# Designing a minibinder against a fimbrin calponin-homology domain

The target, a calponin-homology domain of Schizosaccharomyces pombe fimbrin: TLSDSDMVAWANSMAAKGGKGSQIRSFRDPSISTGVFVLDVLHGIKSEYVDYNLVTDGSTEELAIQNARLAISIARKLGAVIFILPEDIVAVRPRLVLHFIGSLMAV

The starting binder, 92 residues long: SKEEKEKMRKFVMNFIAEMLMHVVSKADKGLISKEQIEETLDKLKNNKFFMKYLPKKLRKRLKKVVKGFKKDKKSYKKIIRDYAEEILEELQ

Computed backbone of the complex, before any changes:
């Protein structure tokens, strides 16, 4: 069975694979709120799908929502099973973030 | 290997059931449309990883659930909820 920590480790390894530096300690990590980490994970999966000119720093709720919407759009293009809303990422709803990562692992 | 496969089967069953309950909750709140749910169900049904670990009985049920979901304008949330509950009963 995959533990939360196994899934965190996978997500961190994907984020690092593309040369990005973002890392999380858990699915409760406040840094998830900006949407940058999930985009770094997506970049590790398929780098050509993430255009960093479209990525914001997520410094406001609106900018973070833009990142989260982008992340969900890319995940759909990858064929992931998506049921999460951008607001779930920005609010750092841990179970929903976990399920988003799990859906990316299943691609 | 046998134990790892059984653990993954249980993980996948719980993962799918929980996902479907979240989908129903969002639909009840008006946050997602029937069309969005349909896309999610189609992708789930066609996902090789999830289907590899979902027991055969539940895979067959999923195909029927998706078909019934597409036909039903009023009861589609109940269809999904009932399937999620069926998965949870199989986990017991």
């Amino acid at each position: 069975t995959l533990s939360d920590s196994d899934m965190v480790a996978w997500a961190n390894s994907m984020a690092a694979k593309g040369g990005k530096g973002s890392q999380i300690r858990s699915f409760r990590d406040p840094s998830i709120s900006t949407g940058v980490f999930v985009l770094d994970v997506l970049h590790g999966i398929k780098s050509e799908y993430v255009d960093y000119n479209l990525v914001t720093d997520g410094s406001t709720e609106e900018l973070a929502i833009q990142n989260a919407r982008l992340a969900i759009s890319i995940a759909r293009k990858l064929g992931a099973v998506i049921f999460i809303l951008p607001e779930d990422i920005v609010a750092v709803r841990p179970r929903l973030v976990l399920h988003f990562i799990g859906s990316l692992m299943a691609v | 290997s046998k134990e790892e496969k059984e653990k993954m089967r249980k993980f996948v069953m719980n993962f799918i059931a929980e996902m479907l309950m979240h989908v129903v909750s969002k639909a009840d709140k008006g946050l997602i449309s029937k069309e969005q749910i349909e896309e999610t169900l189609d992708k789930l049904k066609n996902n090789k990883f999830f289907m590899k670990y979902l027991p055969k009985k539940l895979r067959k049920r999923l195909k029927k659930v998706v078909k019934g979901f597409k036909k039903d304008k009023k009861s589609y949330k109940k269809i999904i909820r009932d399937y999620a509950e069926e998965i949870l009963e199989e986990l017991q």

The site combined target helices with a largely hydrophobic loop bearing Val81, Ile82, Phe83 and Leu85, and it included the charged side chains of Arg76, Asp88, Arg93 and Arg95. The binder's first helix ran from the target's N-terminal residues past His99 to Phe83 and Leu85, its second helix met the target backbone at Arg76 and Ile82, and its third reached target Ala106.

Nothing was measured at the bench; every structure and outcome here was computed. Each candidate was made by editing the current lead, initially the starting binder, and was compared with it.

1. With glutamine in place of Lys7, tyrosine in place of Phe11 and tryptophan in place of Lys43, predicted association was strongly disfavored relative to the current lead. Lys7 had rested against target Thr1, Phe11 against target Thr1, Leu2 and Met7, and Lys43 had hydrogen-bonded to the backbone of target Arg76. The candidate could not be placed reliably, and no single edit could be blamed.

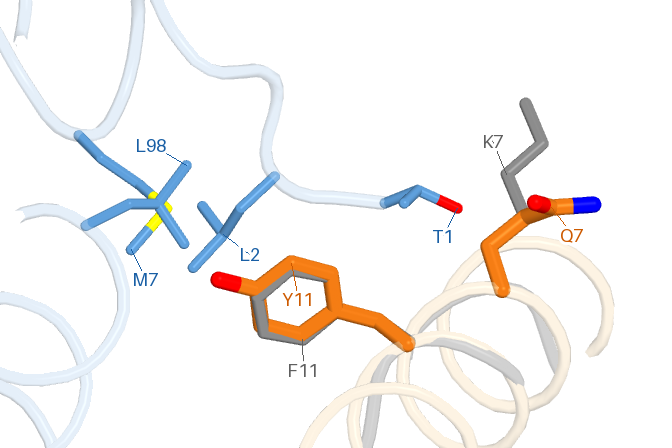
Tyrosine in place of Phe11 and glutamine in place of Lys7, overlaid on the earlier pose near target Thr1, Leu2 and Met7, with old side chains gray, new ones orange and target residues blue. Dashes in these pictures mark polar contacts in a single prediction; the text goes by what most predictions agree on, which may be fewer bonds.

2. Introduced into the second helix, proline in place of Leu44 was a major setback for predicted binding. The leucine had only grazed target Val81, yet the binder no longer had a well-defined position. Proline lacks the amide hydrogen that a helix needs, so damage to the helix seemed likelier than loss of that light contact.

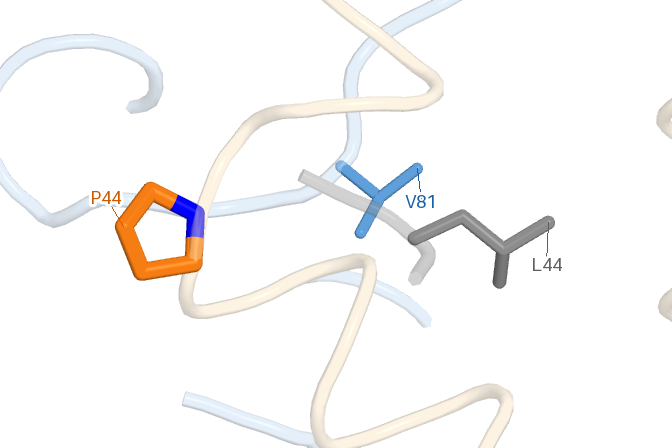
Proline in place of Leu44, overlaid on the earlier pose beside target Val81.

3. Aspartate in place of Lys7 was predicted to leave binding about unchanged, and the edit was not kept. Aspartate lay against target Thr1 as lysine had, although binder Phe11 lost touch with that residue. Tolerance of a charge reversal suggested that the lysine's charge contributed little.

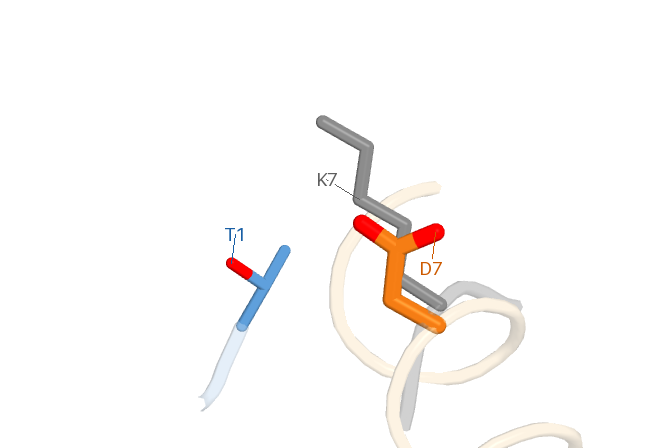
Aspartate in place of Lys7, beside target Thr1.

4. The candidate with leucine in place of Phe15 and methionine in place of Leu31 was expected to bind far less avidly than the current lead. Phe15, in the first helix, had covered target His99 and Gly102, while Leu31, in the following loop, had touched target Leu85. No dependable complex emerged, and this pair alone could not show which edit mattered.

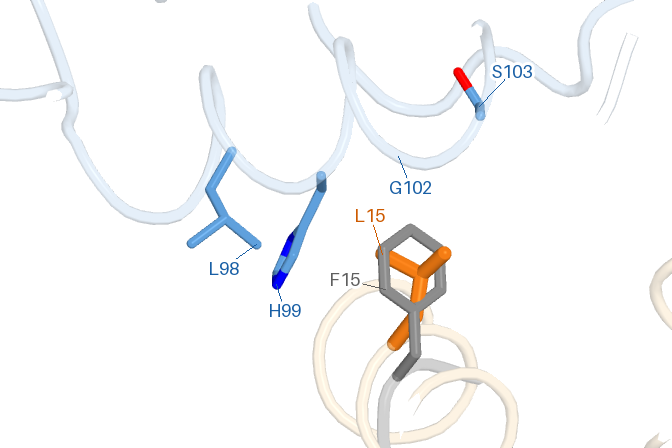
Leucine in place of Phe15, with target Leu98, His99, Gly102 and Ser103.

5. With leucine in place of Phe15 as the only edit, computed affinity fell steeply. The binder again lacked a trustworthy placement, so this edit was enough to account for the previous result. Target Gly102, having no side chain, offered a flat patch of helix, which a broad aromatic ring probably covered better than a branched leucine.

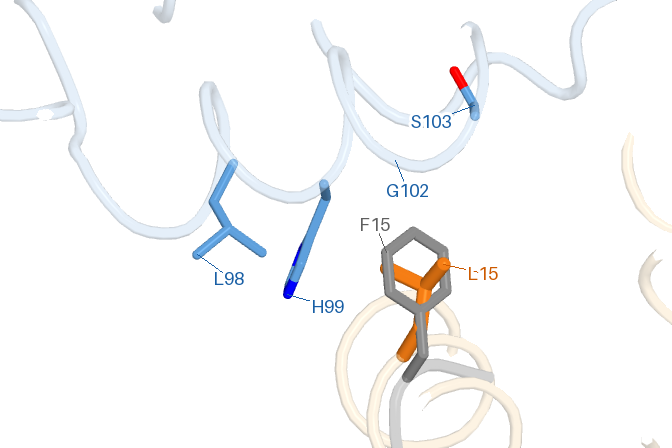
Leucine in place of Phe15, near target His99 and Gly102.

6. The modelled effect of tyrosine in place of Ile32, leucine in place of Lys43 and lysine in place of Leu44 was severely detrimental to binding. Ile32 had leaned on target Leu85, Lys43 had bonded to the backbone of target Arg76, and Leu44 had sat near target Val81. With no credible complex to inspect, added bulk, a missing hydrogen bond and a charge in a hydrophobic spot all remained possible causes.

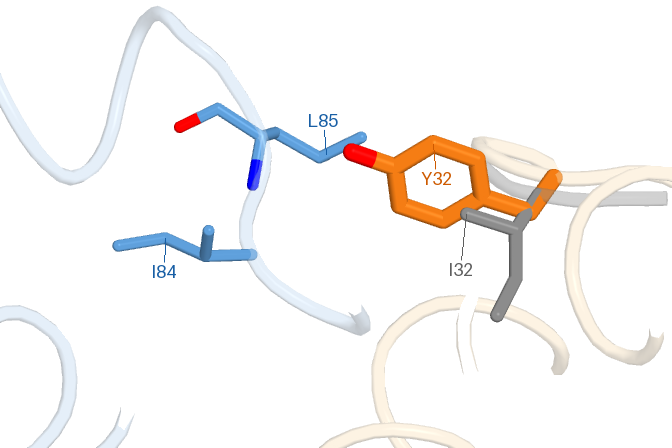
Tyrosine in place of Ile32, overlaid on the earlier pose near target Ile84 and Leu85.

7. For the binder carrying isoleucine in place of Glu18, association was predicted to be heavily disfavored. From the first helix, the glutamate had formed a salt bridge with target Arg95 and a hydrogen bond to target His99. Isoleucine could supply neither, and the binding mode became uncertain, suggesting that these polar contacts helped hold the helix in register.

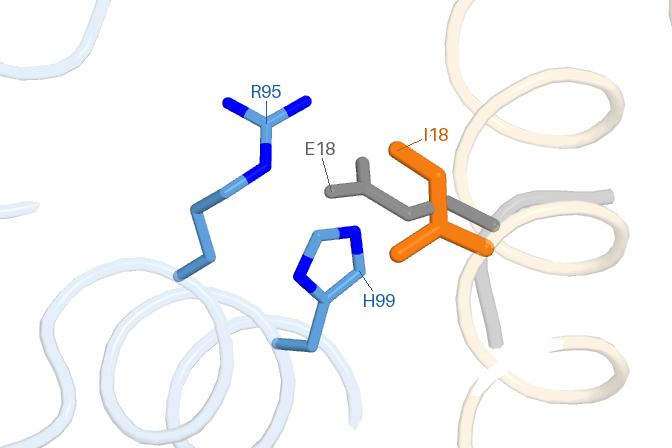
Isoleucine in place of Glu18, with target Arg95 and His99.

8. Introduced together, tyrosine in place of Phe15, leucine in place of His22 and leucine in place of Phe49 were a large setback for computed binding. Phe15 had met target His99 and Gly102, His22 target Leu96, and Phe49 target Ala106. No reliable arrangement replaced those contacts. Burying a hydroxyl at position 15 may have been costly, but that edit was not tested alone.

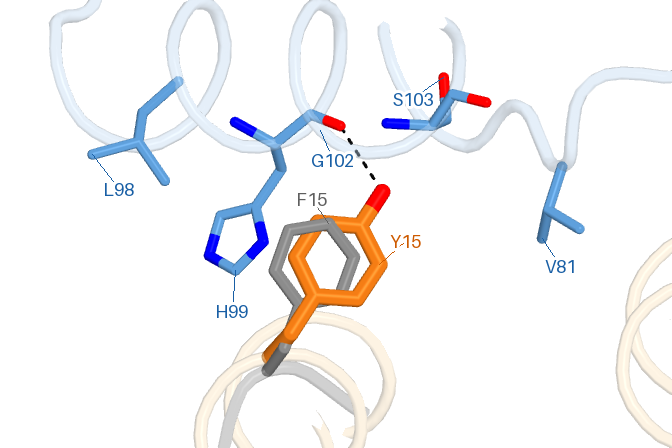
Tyrosine in place of Phe15, among target Val81, Leu98, His99, Gly102 and Ser103.

9. Glutamine in place of Thr40 was predicted to strengthen binding, and this candidate became the current lead. The second-helix residue kept its hydrogen bond to the backbone of target Ile82 and now also nestled against Ile82 and Phe83, so its longer reach was the likely benefit. Binder Phe15 gained target Leu98 and binder Leu41 gained target Phe83, while binder Phe11 and Phe50 let go of target Thr1 and Val81, respectively.

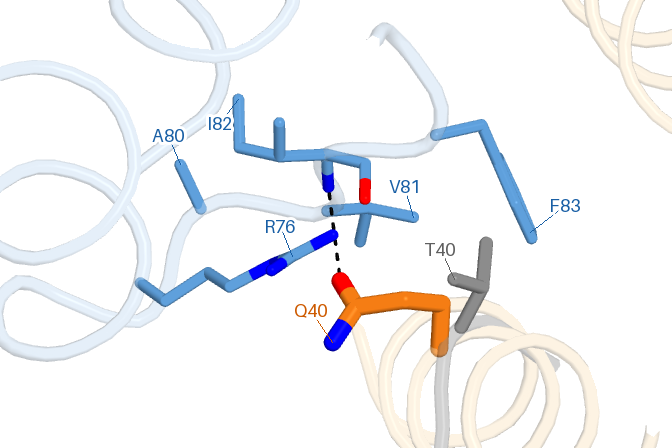
Glutamine in place of Thr40, with target Arg76 and Ala80 through Phe83.

10. The candidate with leucine in place of both Phe15 and His22 was expected to bind much less avidly than the current lead. Leu22 still met target Leu96, and Leu15 still met target His99 and Gly102 but fell short of Leu98. Farther away, binder Leu31, Leu41 and Lys43 lost their holds on the target. The result matched the earlier cost of leucine at position 15 and left the contribution of Leu22 unresolved.

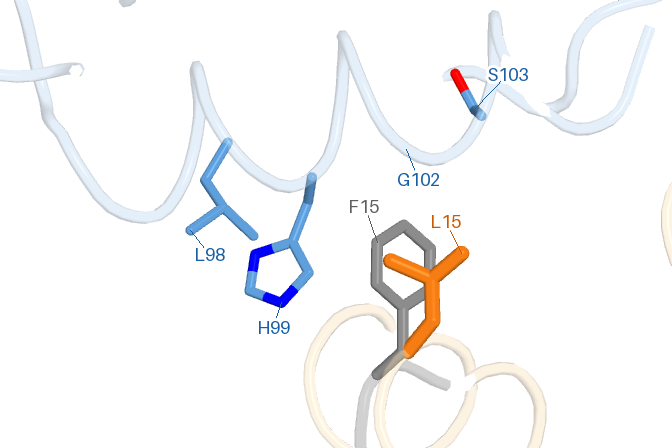
Leucine in place of Phe15, beside target Leu98, His99 and Gly102.

11. With glutamine in place of Lys43, predicted affinity hardly moved, and the current lead stood. The hydrogen bond to the backbone of target Arg76 gave way to glancing contact with target Gly79 and Val81. Binder Phe50 regained target Val81, while binder Leu31 slipped off target Leu85. The lysine's hydrogen bond appeared to be dispensable.

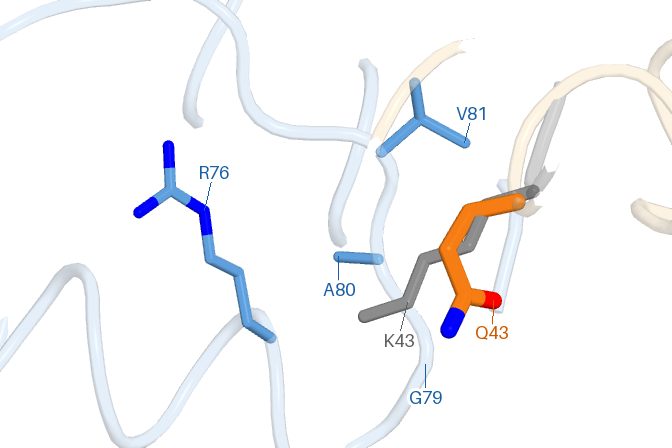
Glutamine in place of Lys43, with target Arg76, Gly79, Ala80 and Val81.

12. The computed effect of glutamate in place of Lys7 and valine in place of both Phe15 and Leu31 was strongly detrimental to binding. These positions had touched target Thr1, the helix around target Gly102 and target Leu85, respectively, and the candidate found no convincing seat. Since position 7 had tolerated an acid, suspicion fell mainly on the lost ring at position 15, though Val31 could have contributed.

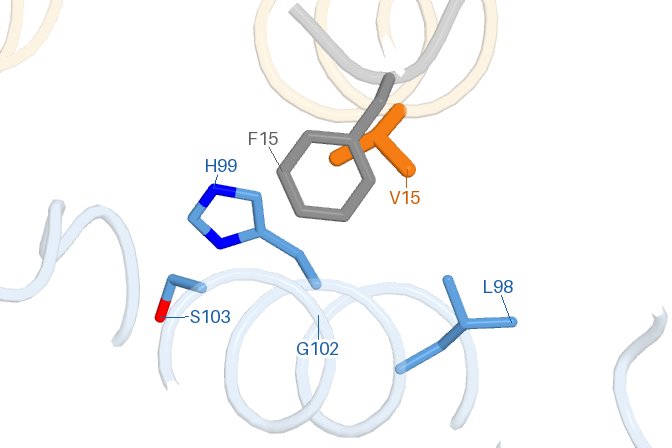
Valine in place of Phe15, with target Leu98, His99, Gly102 and Ser103.

13. For the binder carrying glutamate in place of Met19, modelled association was sharply disfavored. The methionine had extended from the first helix onto target Phe83, and with glutamate the complex could not be predicted with any assurance. The probable cost was stripping water from a carboxylate to put it in a hydrophobic part of the interface.

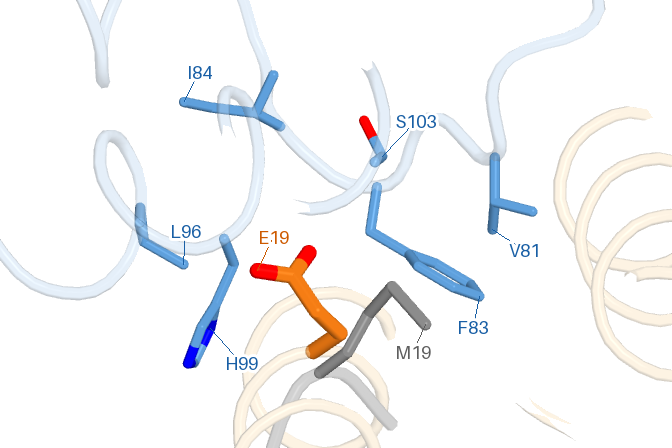
Glutamate in place of Met19, among target Val81, Phe83, Ile84, Leu96 and His99.

14. Alanine in place of Val23 together with leucine in place of Ile32 improved predicted binding, and both edits were carried forward. Ala23 kept the contact with target Phe83, while Leu32 brushed target Leu85 as well as Phe83. Binder Ile37 took over from Leu41 against that same ring. The smaller residue may have let the helices settle differently around it, but neither edit was isolated.

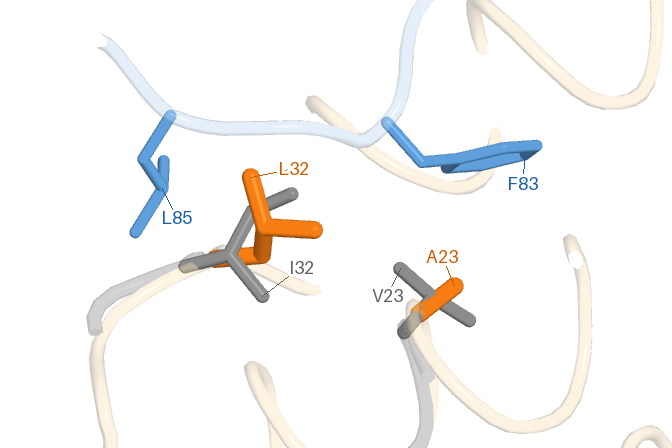
Alanine in place of Val23 and leucine in place of Ile32, beside target Phe83 and Leu85.

15. Tryptophan in place of Phe11 was predicted to leave binding essentially as it was, and it was not adopted. The indole preserved the contacts with target Leu2 and Met7 and added a hydrogen bond to the Leu2 backbone. Near the target's chain end, that bond may simply have replaced one made with water.

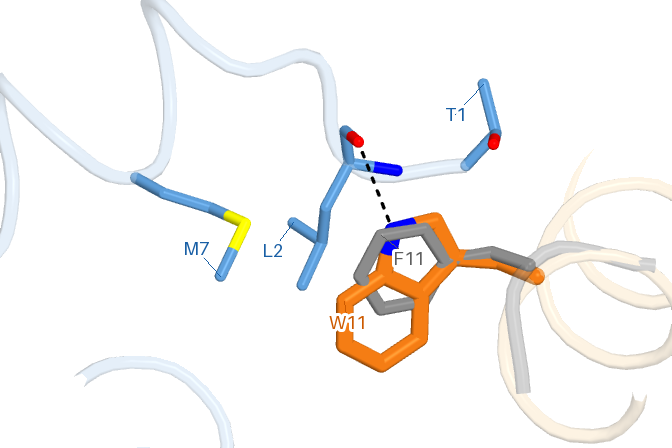
Tryptophan in place of Phe11, with target Thr1, Leu2 and Met7.

16. The candidate with tyrosine in place of Phe11, aspartate in place of Glu18 and glutamate in place of Lys26 was expected to bind less avidly than the current lead. Asp18 retained the links to target Arg95 and His99, but position 26 traded its salt bridge with target Asp88 for a like-charge encounter. That was a plausible penalty, even though the lysine had itself been close to target Arg93. Tyr11 also lost target Leu2, and binder Phe15 lost target Leu98 and Gly102, so charge need not have been the whole cause.

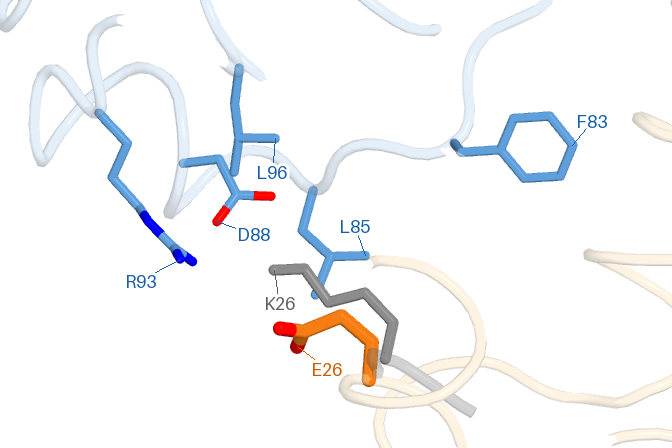
Glutamate in place of Lys26, near target Leu85, Asp88 and Arg93.

17. With isoleucine in place of Leu32, serine in place of Lys34 and isoleucine in place of Gln40, computed affinity dropped a long way. Position 32 kept its faint contacts, and position 34 had no stable partner before or after. Ile40 lay along target Val81, Ile82 and Phe83 but lost the hydrogen bond to the Ile82 backbone, and binder Leu20 and Ala23 came off target Phe83. Covering that backbone without a polar partner was a likely, though unproven, cause.

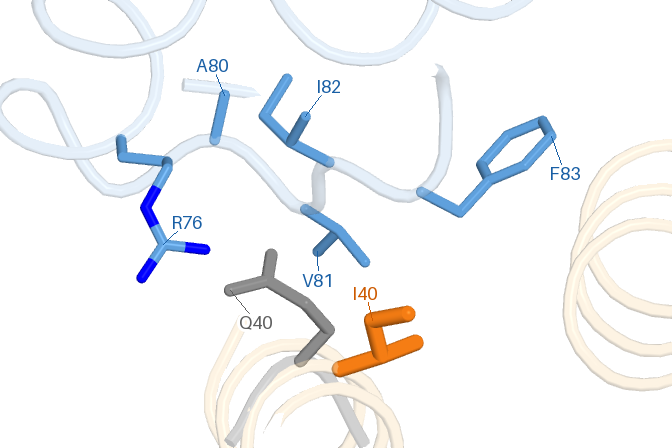
Isoleucine in place of Gln40, with target Arg76 and Ala80 through Phe83.

18. The predicted effect of valine in place of His22, tyrosine in place of Gln36 and glutamine in place of Lys43 was favorable for binding, making this the current lead. Val22 touched target Phe83 in addition to Leu96. Where Gln36 had made no lasting contact, Tyr36 lay against target Arg76 and took over the hydrogen bond to the target Ile82 backbone from binder Gln40. That glutamine now bonded to Arg76, which also formed a salt bridge with binder Glu39. Gln43 gave up lysine's backbone bond and rested on target Gly79; its earlier neutrality hinted that the other edits mattered more.

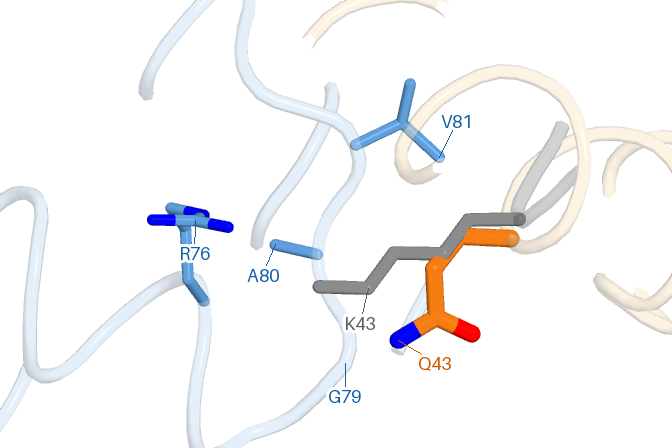
Glutamine in place of Lys43, near target Arg76 and Gly79 through Val81.

19. For the binder carrying tyrosine in place of Phe11 and alanine in place of Leu32, predicted association was greatly disfavored. Tyr11 held target Leu2 but lost Met7, and Ala32 no longer reached target Phe83 or Leu85. Binder Val22 and Ile37 also left Phe83, suggesting that Leu32 had supported a hydrophobic cluster. Tyrosine at position 11 was never tried alone and may have shared the blame.

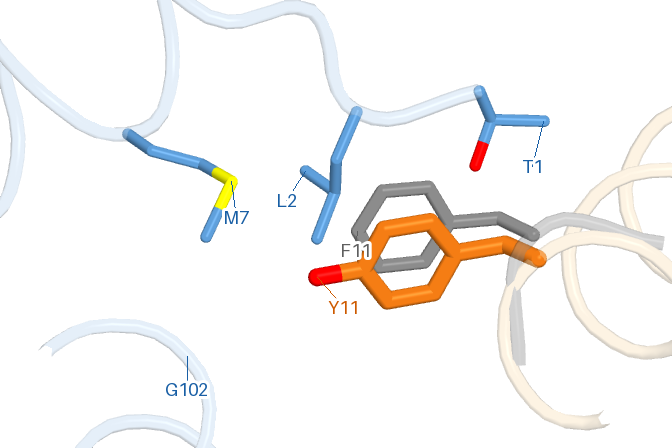
Tyrosine in place of Phe11, with target Thr1, Leu2, Met7 and Gly102.

Candidate 18 was the best overall, with a confidently modelled interface and predicted binding far better than that of the starting binder. It carried valine in place of His22, alanine in place of Val23, leucine in place of Ile32, tyrosine in place of Gln36, and glutamine in place of both Thr40 and Lys43.

Its sequence: SKEEKEKMRKFVMNFIAEMLMVAVSKADKGLLSKEYIEEQLDQLKNNKFFMKYLPKKLRKRLKKVVKGFKKDKKSYKKIIRDYAEEILEELQ

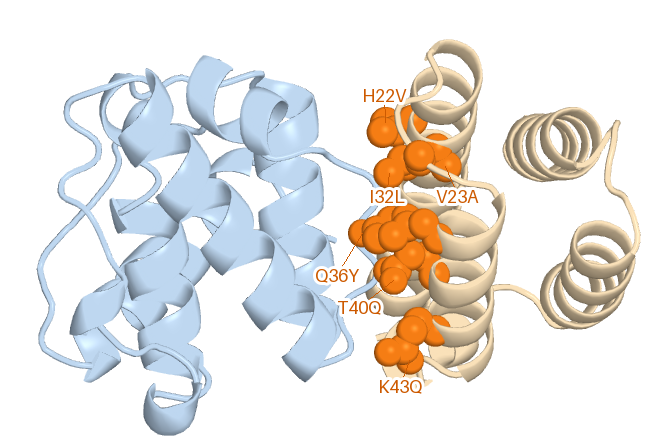
The whole final complex, with the target pale blue, the binder pale orange and the side chains that differ from the start as orange spheres.

The predictions favored a binder that surrounded target Phe83 and Leu85 with aliphatic side chains, here Met19, Val22, Ala23, Leu31, Leu32 and Ile37. Fit seemed to count for more than bulk, since alanine sufficed at position 23 but fell short of the target at position 32. They also favored phenylalanine at binder position 15, over target His99 and Gly102, and either phenylalanine or tryptophan at position 11, against target Leu2 and Met7.

Among polar contacts, the predictions favored an acid at binder position 18 for target Arg95 and His99, and glutamine at position 40 beside the target loop backbone and Arg76. Tyrosine at position 36, and lysine at position 26 facing target Asp88, were supported only by combined edits. Positions 7 and 43 tolerated the single polar replacements tried. The clearest things to avoid, each predicted to be very costly alone, were exchanging the ring at position 15 for leucine, replacing the acid at 18 with a hydrophobic residue, putting an acid at 19, and placing proline in the second helix at 44.